Q: What is the target, and how does the starting design sit on it?

A: The target is a ChrR cupin-like domain-containing protein from Gammaproteobacteria, and the binder is a nanobody, numbered sequentially along its chain. All structures and effects on binding here are model predictions, with no experiment behind them.

Target: MTTHTFDDHNIRWQKLGDFEHFTYYLFDVNIPLKTVDFIVKFDPNQSIFLHRHRALTHTFVLQGEHRLYEPDGGLKEVRPVGSYTASPAGEPHREGGGAEGAVVVYSIRGEAGVLFEVLDDDFNIVGTLGLEDFAQLLAQQNSL

Starting nanobody: EVQLVESGGGLVQAGGSLRLSCVASGITVETSSIAWYRQPPGNERDWVATISRSGIHYADSVKGRFTVSRDNAKNTLYLQMNSLEPEDTATYYCWDLWSGIWGQGTLVTVSS

This is the structural model for those sequences.
């Protein structure tokens, strides 16, 4: 029996500020076409900060188990390895990995420029990430 | 490197006004998501307001009294605080989402 795992030899995992339980790597940011493509690695059995997607997002699970949680931590959805999901802008949630974490590719259509809102536990918008923010992050990633 | 420096704090009487500044380097305030927080003496930091590309958002406790603005040429964010109350006494911080960097803070004391 042959077991395949995601080969990350060409991935230079990045941290986003002081946020915990994930790392990321940007593939491409296209301002004229308003698209962003990137990959995230989620820690096992942990969830990340509360956020809300503001754009159509295509999600591909390459390794492990992608878990979605309600704001209060209740499990909302489990997406197994090999799965694809298309999600419009939606409700606040948390994301994370299963017992072995998760590796997930995101392809986003950023029509309004804002892709994510970062929320605190009172649902205040404490930050945003848009196309220009991703372009700046990509520039920093490529300067390493 | 990202650096945020707050200024403009001081002693002001209730009902008064004060403008705080947050001068940024290493980021561009025009395209950043930056928040104002405050920490009352002996308490946790509370969110005050955020300026982002989607607009400006305020905590209910300051809505209508506080205004966030920016001067892109000076790479500076402002917090205009009007109708100040003793409960607004706190150290005020700006925080950059992207870098996770906090400023050093500026103390505002509102006397009765």
């Amino acid at each position: 029996m042959t077991t395949h795992t995601f080969d990350d030899h060409n991935i230079r995992w990045q941290k986003l500020g002081d946020f915990e339980h994930f790392t990321y790597y940007l593939f491409d940011v296209n301002i004229p076409l308003k698209t962003v493509d990137f990959i995230v690695k989620f820690d096992p059995n942990q969830s990340i900060f509360l956020h809300r997607h503001r754009a159509l997002t295509h999600t591909f699970v390459l390794q492990g188990e992608h878990r979605l949680y309600e704001p209060d931590g209740g499990l909302k959805e489990v997406r197994p390895v090999g799965s694809y999901t298309a999600s419009p802008a939606g409700e606040p949630h948390r994301e994370g990995g299963g017992a072995e974490g998760a590796v997930v590719v995101y392809s986003i259509r950023g029509e309004a420029g804002v892709l994510f809102e970062v929320l605190d536990d009172d649902f205040n918008i404490v930050g945003t990430l848009g196309l220009e923010d991703f372009a700046q992050l990509l520039a920093q990633q490529n300067s390493l | 490197e990202v650096q945020l420096v707050e200024s403009g704090g001081g002693l002001v009487q209730a009902g008064g006004s004060l403008r705080l500044s947050c001068v940024a380097s290493g980021i561009t305030v025009e395209t950043s998501s930056i928040a104002w927080y405050r920490q009352p003496p002996g308490n946790e930091r509370d969110w005050v307001a955020t300026i982002s590309r989607s607009g400006i958002h305020y905590a209910d406790s300051v809505k209508g009294r506080f205004t966030v603005s920016r001067d892109n040429a000076k790479n500076t964010l402002y917090l205009q605080m009007n109708s100040l109350e003793p409960e607004d006494t706190a150290t005020y911080y700006c925080w950059d989402l992207w870098s996770g960097i906090w400023g050093q803070g500026t103390l505002v004391t509102v006397s009765s």

The nanobody lies along a target strand. Binder S33 in CDR1 hydrogen-bonds to target T128, and binder T50 in CDR2 to the backbone of target I125. Also in CDR2, S52, R53 and H57 meet target T128, E132 and I125 respectively, while framework W47 covers target N124 and V126. In CDR3, L97 rests against target F19 and G127, and W98 against target L16.

Q: What happens with R53K/L97Q, in CDR2 and CDR3?

A: The variant ranks far worse. The model cannot place it reliably, so its contacts are unknown. Glutamine puts a polar amide where leucine met the ring of target F19, a plausible cost, though the lysine may contribute too.

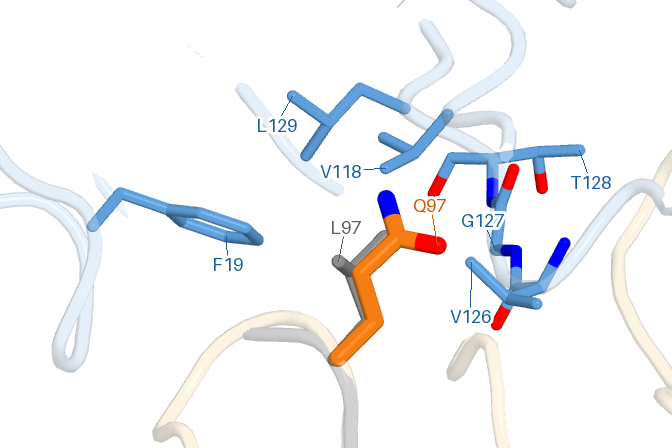
L97Q is overlaid on the earlier pose near target F19, V118 and L129, with the old side chain gray, the new one orange and target residues blue. In every panel, a dashed line is a polar contact in that particular model; the description keeps to bonds found in a majority of the models.

Q: And W98L/S99V, both in CDR3?

A: Computed binding goes up sharply, and this becomes the baseline. Where tryptophan leaned on target L16, binder L98 meets target L129, D133 and L137 and forms a backbone-to-backbone hydrogen bond with G17. Binder L97 also gains contact with target L129. Position 99 only grazes target G17 either way. The smaller leucine may let the loop settle closer, but neither mutation is tested alone.

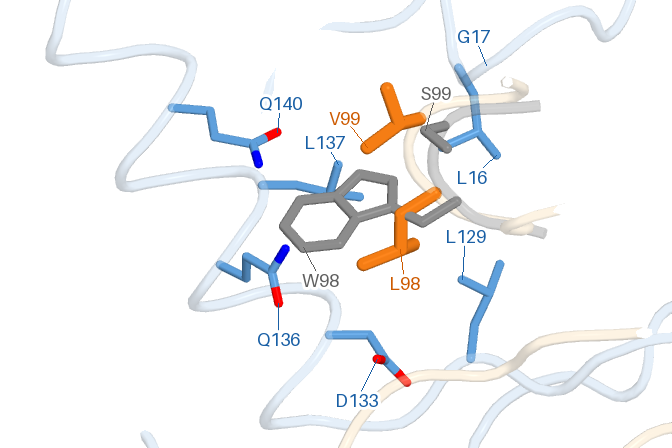
W98L/S99V is shown with target L16, G17, L129, D133 and L137.

Q: How does L97K/V99T, in the same loop, compare with that baseline?

A: It is much less likely to bind, by the model, and has no dependable pose. Binder L97 sat in a largely hydrophobic patch of target F19, V118, G127, T128 and L129. Burying a lysine charge there is probably more costly than changing peripheral position 99.

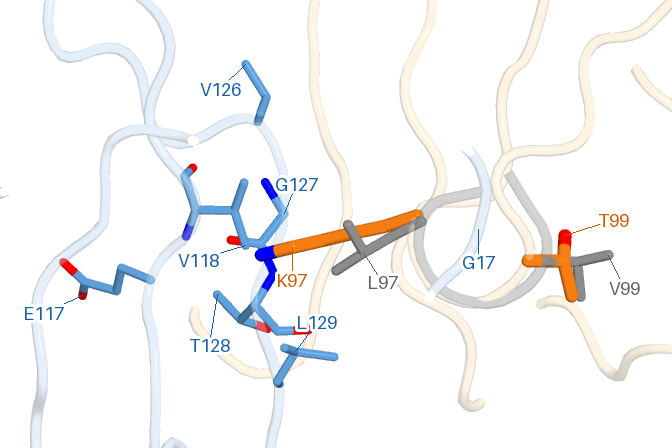
L97K/V99T is superimposed on the earlier pose beside target G17, V118 and L129.

Q: What about T50N/V99I, in CDR2 and CDR3?

A: It brings a large predicted loss. Binder T50 hydrogen-bonded to the backbone of target I125 and V126; asparagine keeps the V126 bond and loses the other. Binder I99 only skims target G17 and Q140. Threonine's short reach may suit this stretch of backbone better.

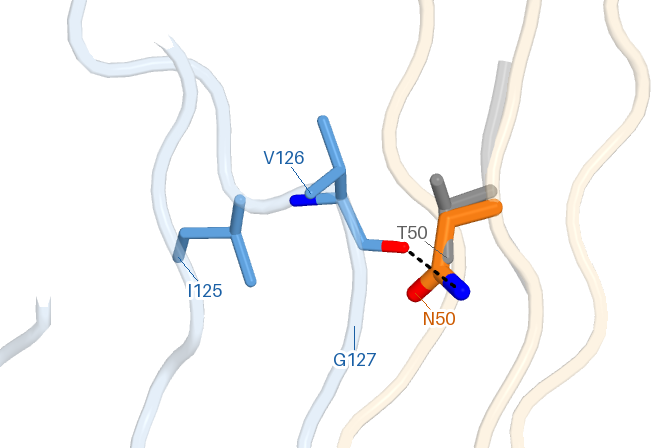
T50N appears beside target I125, V126 and G127.

Q: What does T50R/H57N do within CDR2?

A: It is predicted to impair binding severely, and no trustworthy pose emerges. Arginine is probably too long for threonine's spot against the target strand, while asparagine offers target I125 less surface than the histidine ring did. Either could matter.

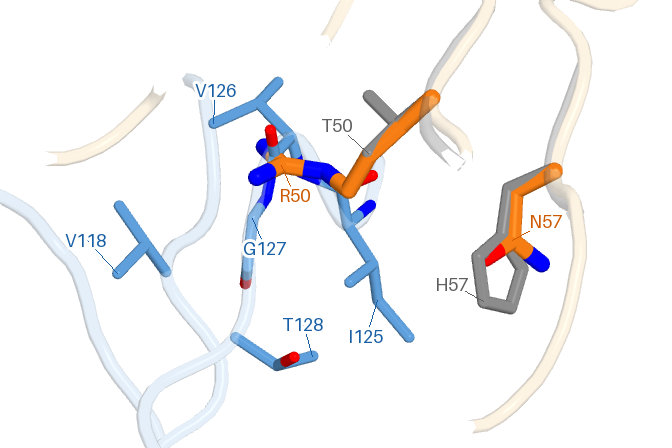
T50R/H57N is laid onto the earlier pose along target I125 to T128.

Q: How does T31D/L97M, in CDR1 and CDR3, fare?

A: It ranks better, and both mutations are carried forward. Binder M97 touches the same patch as leucine, from target F19 to L129, and binder W95 gains contact with target V126. Flexible, unbranched methionine may fit the patch more comfortably. Binder D31 stays at the margin, brushing target D133 and now Q136.

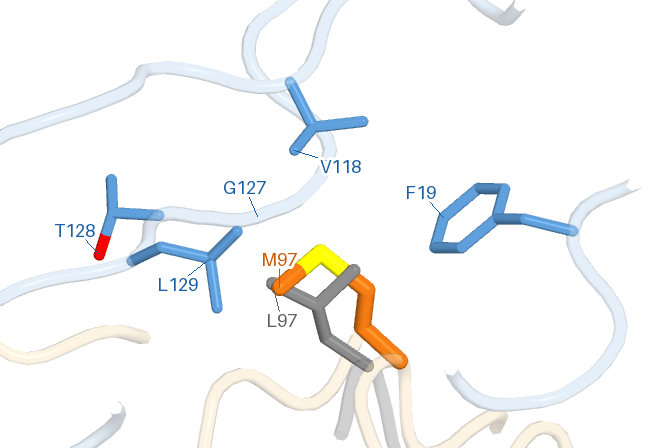
L97M is shown among target F19, V118, G127, T128 and L129.

Q: And T50L/M97L, which restores the earlier residue at 97?

A: Computed binding goes down. Binder L50 lies against target I125, V126 and G127, but has no hydroxyl to keep threonine's bond to the I125 backbone. Binder L97 covers the same residues as methionine, while W95 loses target V126. That contact has now come and gone with methionine, hinting that 97 influences how its neighbor sits.

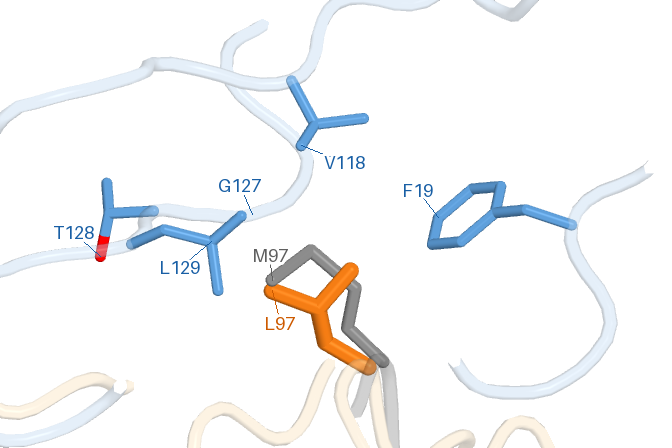
M97L is drawn with target F19, V118 and L129.

Q: What comes of R53K/G100D, in CDR2 and CDR3?

A: The predicted loss is large, even though binder K53 forms a salt bridge with target E132, which arginine was simply touching. Binder D100 presses on target G17 and bonds to the D18 backbone, but brings its negative charge close to that aspartate. Binder S33 gains a hydrogen bond to target T128 as S52 loses one, and L98 loses its bond to target G17. Repulsion and a disturbed CDR3 could outweigh the gains.

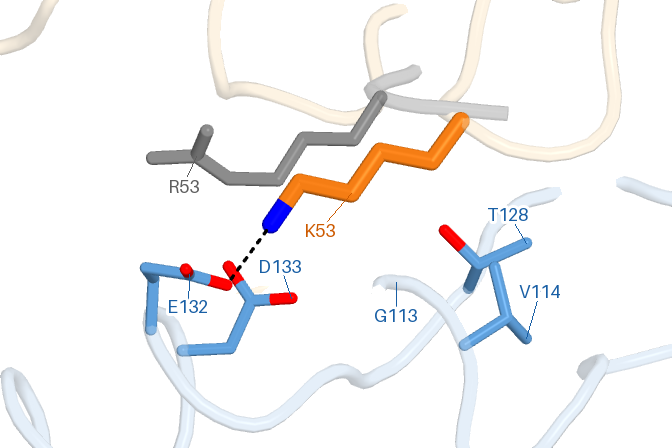
R53K is shown near target V114, E132 and D133.

Q: What about S32R/L98W, in CDR1 and CDR3?

A: This variant ranks far below the baseline. Binder R32 reaches target Q136 with a hydrogen bond, where serine had no stable contact. Binder W98 keeps the G17 backbone bond and trades target D133 for L129. Elsewhere, binder T50 loses its bond to target I125, and W95 loses V126. A bulky ring at 98 may shift the nanobody along the strand.

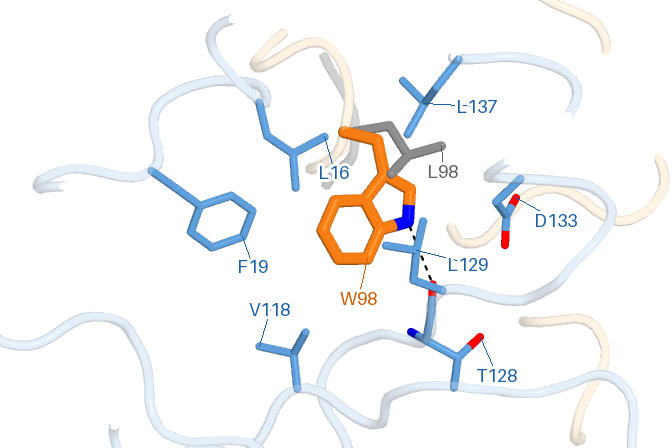
L98W appears with target L16, F19, L129 and D133.

Q: How does S33N/G55S, in CDR1 and CDR2, do?

A: It is predicted to improve binding and becomes the baseline. Serine 33 bonded to the backbone of target T128; asparagine keeps that bond and the G127 contact, and also bonds to the V126 backbone. An amide can both donate and accept, which suits an exposed strand edge. Binder R53 gains a hydrogen bond to target Q136, while S55 comes only faintly into contact with target T128. The contacts point toward N33, though its effect is not isolated.

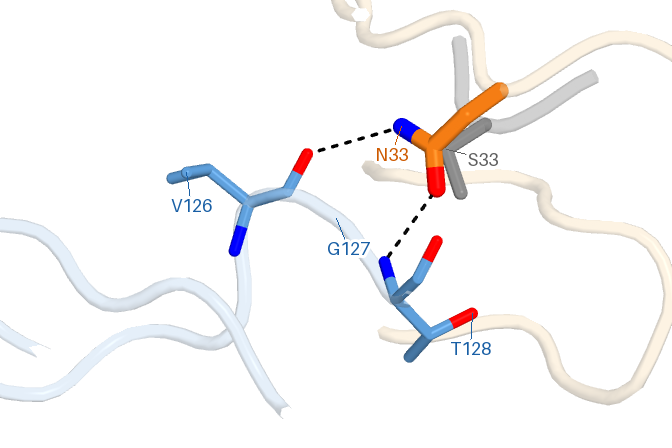
S33N is shown beside target V126, G127 and T128.

Q: And N33Y/L98W, in CDR1 and CDR3?

A: By the model, it is far less likely to bind, and its placement is uncertain. Tyrosine removes the amide that bridged the target backbone, and both mutations add large rings, so crowding is a reasonable guess.

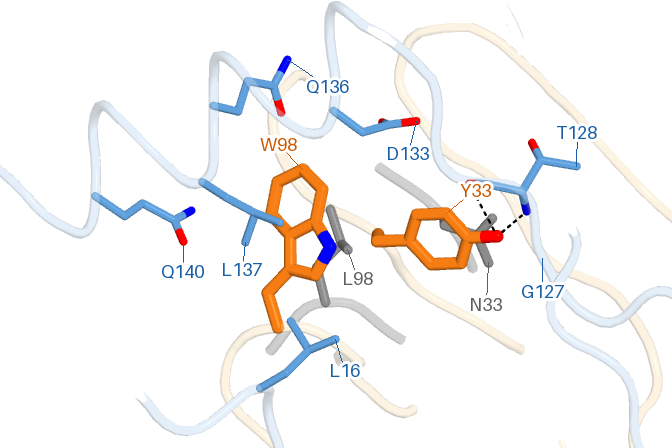
N33Y/L98W is drawn with target L16, G127, T128 and D133.

Q: What if the pair is D31I/L98W instead?

A: Computed binding falls steeply. Binder I31 makes firmer contact with target Q136 than aspartate did, and W98 spreads over target L16, F19, V118 and L129 while keeping the G17 bond. However, hydrogen bonds disappear from binder N33 to target V126, T50 to I125, and R53 to Q136. The extra hydrophobic contact seems to come at the expense of polar pairing.

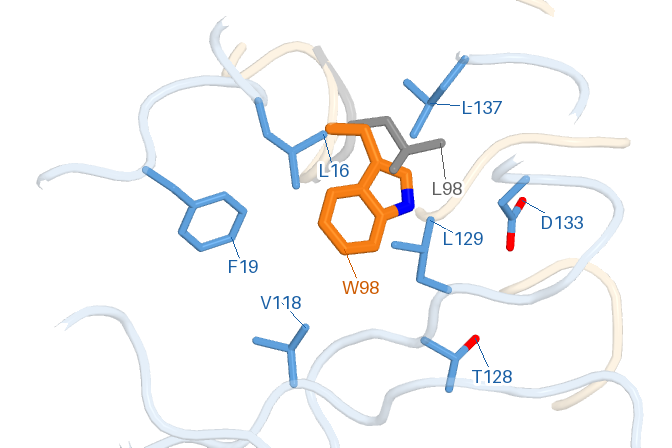
L98W is shown among target L16, F19, V118 and L129.

Q: What does S52R/L98V do, in CDR2 and CDR3?

A: It ranks worse. Binder R52 retains serine's hydrogen bond to target T128 and adds a salt bridge with D133. Binder V98 keeps the G17 bond and touches target L16. Meanwhile, binder N33 loses target G127 and its V126 bond, and R53 loses its packing against target E132. The long arginine may be displacing its neighbors, though valine could also shift the fit.

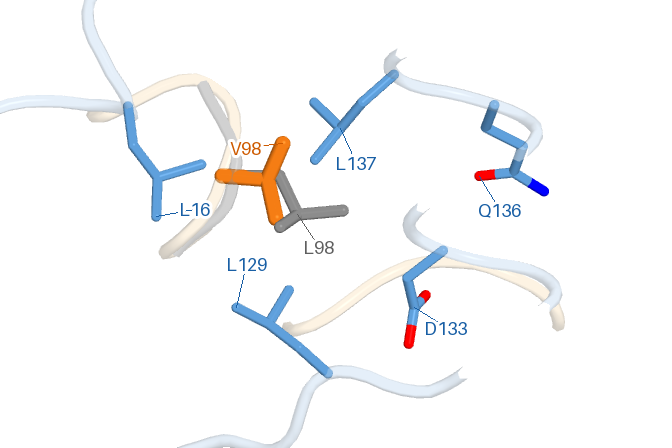
L98V appears near target L16, L129 and L137.

Q: What about T50L/G100Y, in the same two loops?

A: A large loss is predicted. Binder L50 again replaces hydrogen bonds to the target backbone with nonpolar contact. Binder Y100 lies across target G17, D18 and F19, a loop that glycine hardly reached. Binder L98 gains target L129 but loses its G17 bond, and N33 gains a bond to target T128 but loses that to V126. The added bulk apparently cannot replace the backbone bonds.

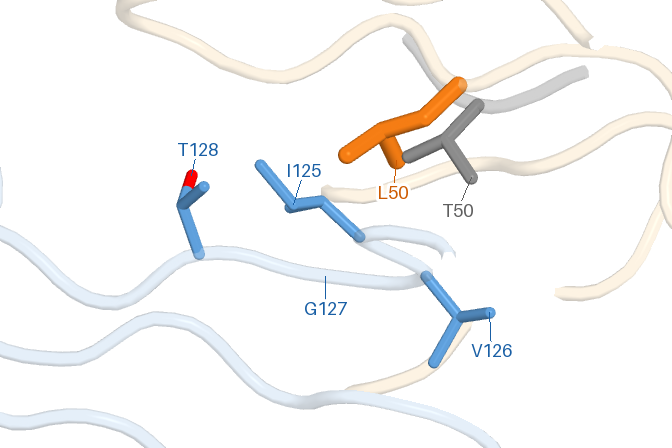
T50L is drawn along target I125 to T128.

Q: And S52V/L98E, also in CDR2 and CDR3?

A: It ranks much worse, and the model settles on no reliable arrangement. Valine lacks the hydroxyl that bonded to target T128. Glutamate would put a negative charge near hydrophobic target L129 and L137 and acidic D133. Both are plausible penalties.

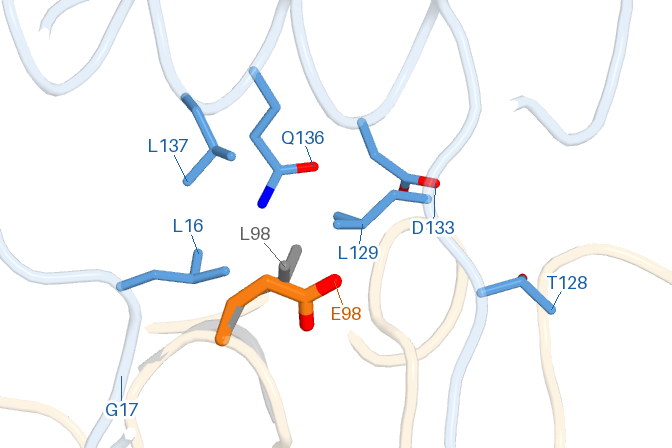
L98E is overlaid on the earlier pose near target G17, L129, D133 and L137.

Q: How does S55T/V99Y compare, with one mutation in each of those loops?

A: Computed binding is essentially unchanged, so the baseline stays. Binder T55 only grazes target T128, as serine did. Binder Y99 reaches target Q140 with a hydrogen bond, where valine just skimmed G17. A bond at the rim may be worth little because water competes for it.

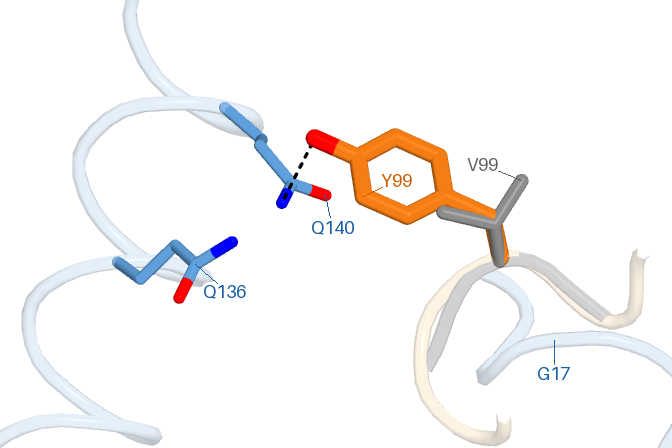
V99Y is shown with target G17, Q136 and Q140.

Q: What happens with T50N/G100P, in CDR2 and CDR3?

A: The variant is predicted to impair binding greatly, and its pose is unresolved. It gives up the threonine that bonded to target I125 and V126, and swaps flexible glycine for rigid proline beside target G17 and D18. CDR3 may be unable to hold its shape.

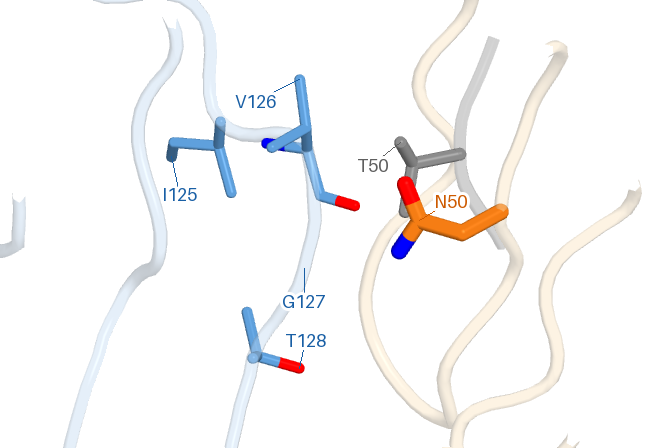
T50N appears next to target I125, V126, G127 and T128.

Q: And A35P/G100A, in CDR1 and CDR3?

A: Computed binding drops a long way. Binder P35 makes only slight contact with target V126, as alanine did, while A100 sits more firmly against target G17 and D18. Binder N33 loses its V126 bond, and W95 loses target F19 and V126. Proline may distort the binder strand supporting N33, or even a methyl at 100 may nudge CDR3 out of place.

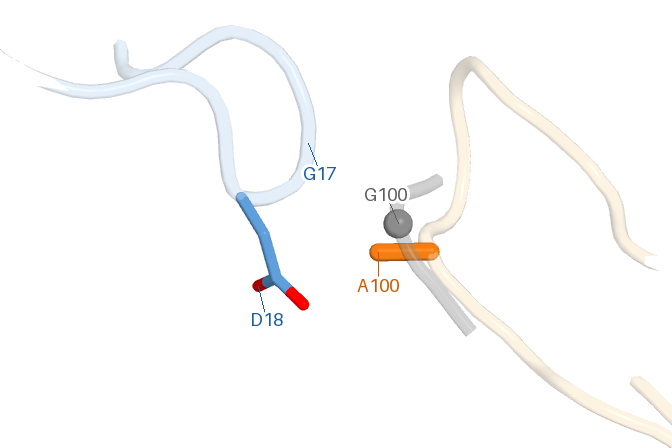
G100A is drawn beside target G17 and D18.

Q: Which design comes out best overall?

A: The baseline reached with S33N/G55S, which carries T31D/S33N/G55S/L97M/W98L/S99V relative to the start. It ranks far better than the starting design and has a confidently predicted interface.

Final nanobody: EVQLVESGGGLVQAGGSLRLSCVASGITVEDSNIAWYRQPPGNERDWVATISRSSIHYADSVKGRFTVSRDNAKNTLYLQMNSLEPEDTATYYCWDMLVGIWGQGTLVTVSS

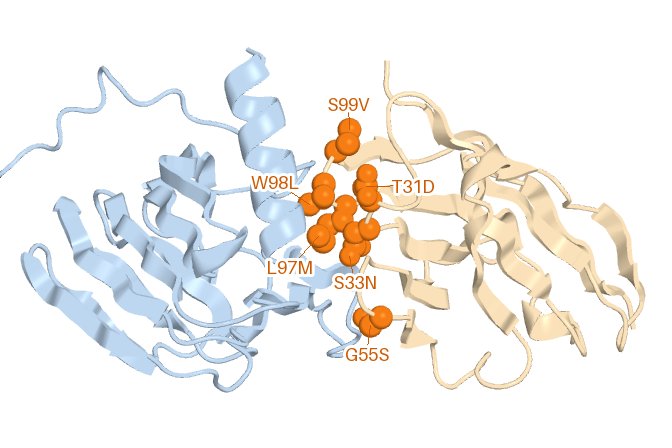
The final complex shows the target in pale blue, the binder in pale orange and the side chains changed from the start as orange spheres.

Q: What does this target want from a binder?

A: The predictions favor compact polar side chains along the target strand and adjoining loop, I125 to T128. Binder N33 and T50 bond to its backbone and S52 to T128, flanked by W47 and H57. Binder R53 supplies positive charge to target E132 and D133 and a hydrogen bond to Q136.

In CDR3 they favor hydrophobic residues that fit without crowding: W95 against target F19 and V126, methionine at 97 against F19, V118 and L129, and leucine at 98, with its backbone bonded to target G17. Glycine is preferred at 100, while 55 and 99 appear to allow some variation.

They disfavor variants that replace T50 or G100, put polar or charged groups at 97, an acid at 98, or large rings at 33 or 98. Because the mutations come in pairs, these preferences are inferences. The recurring pattern is that extra packing or a new salt bridge brings no predicted gain when hydrogen bonds to the target backbone are lost along the way.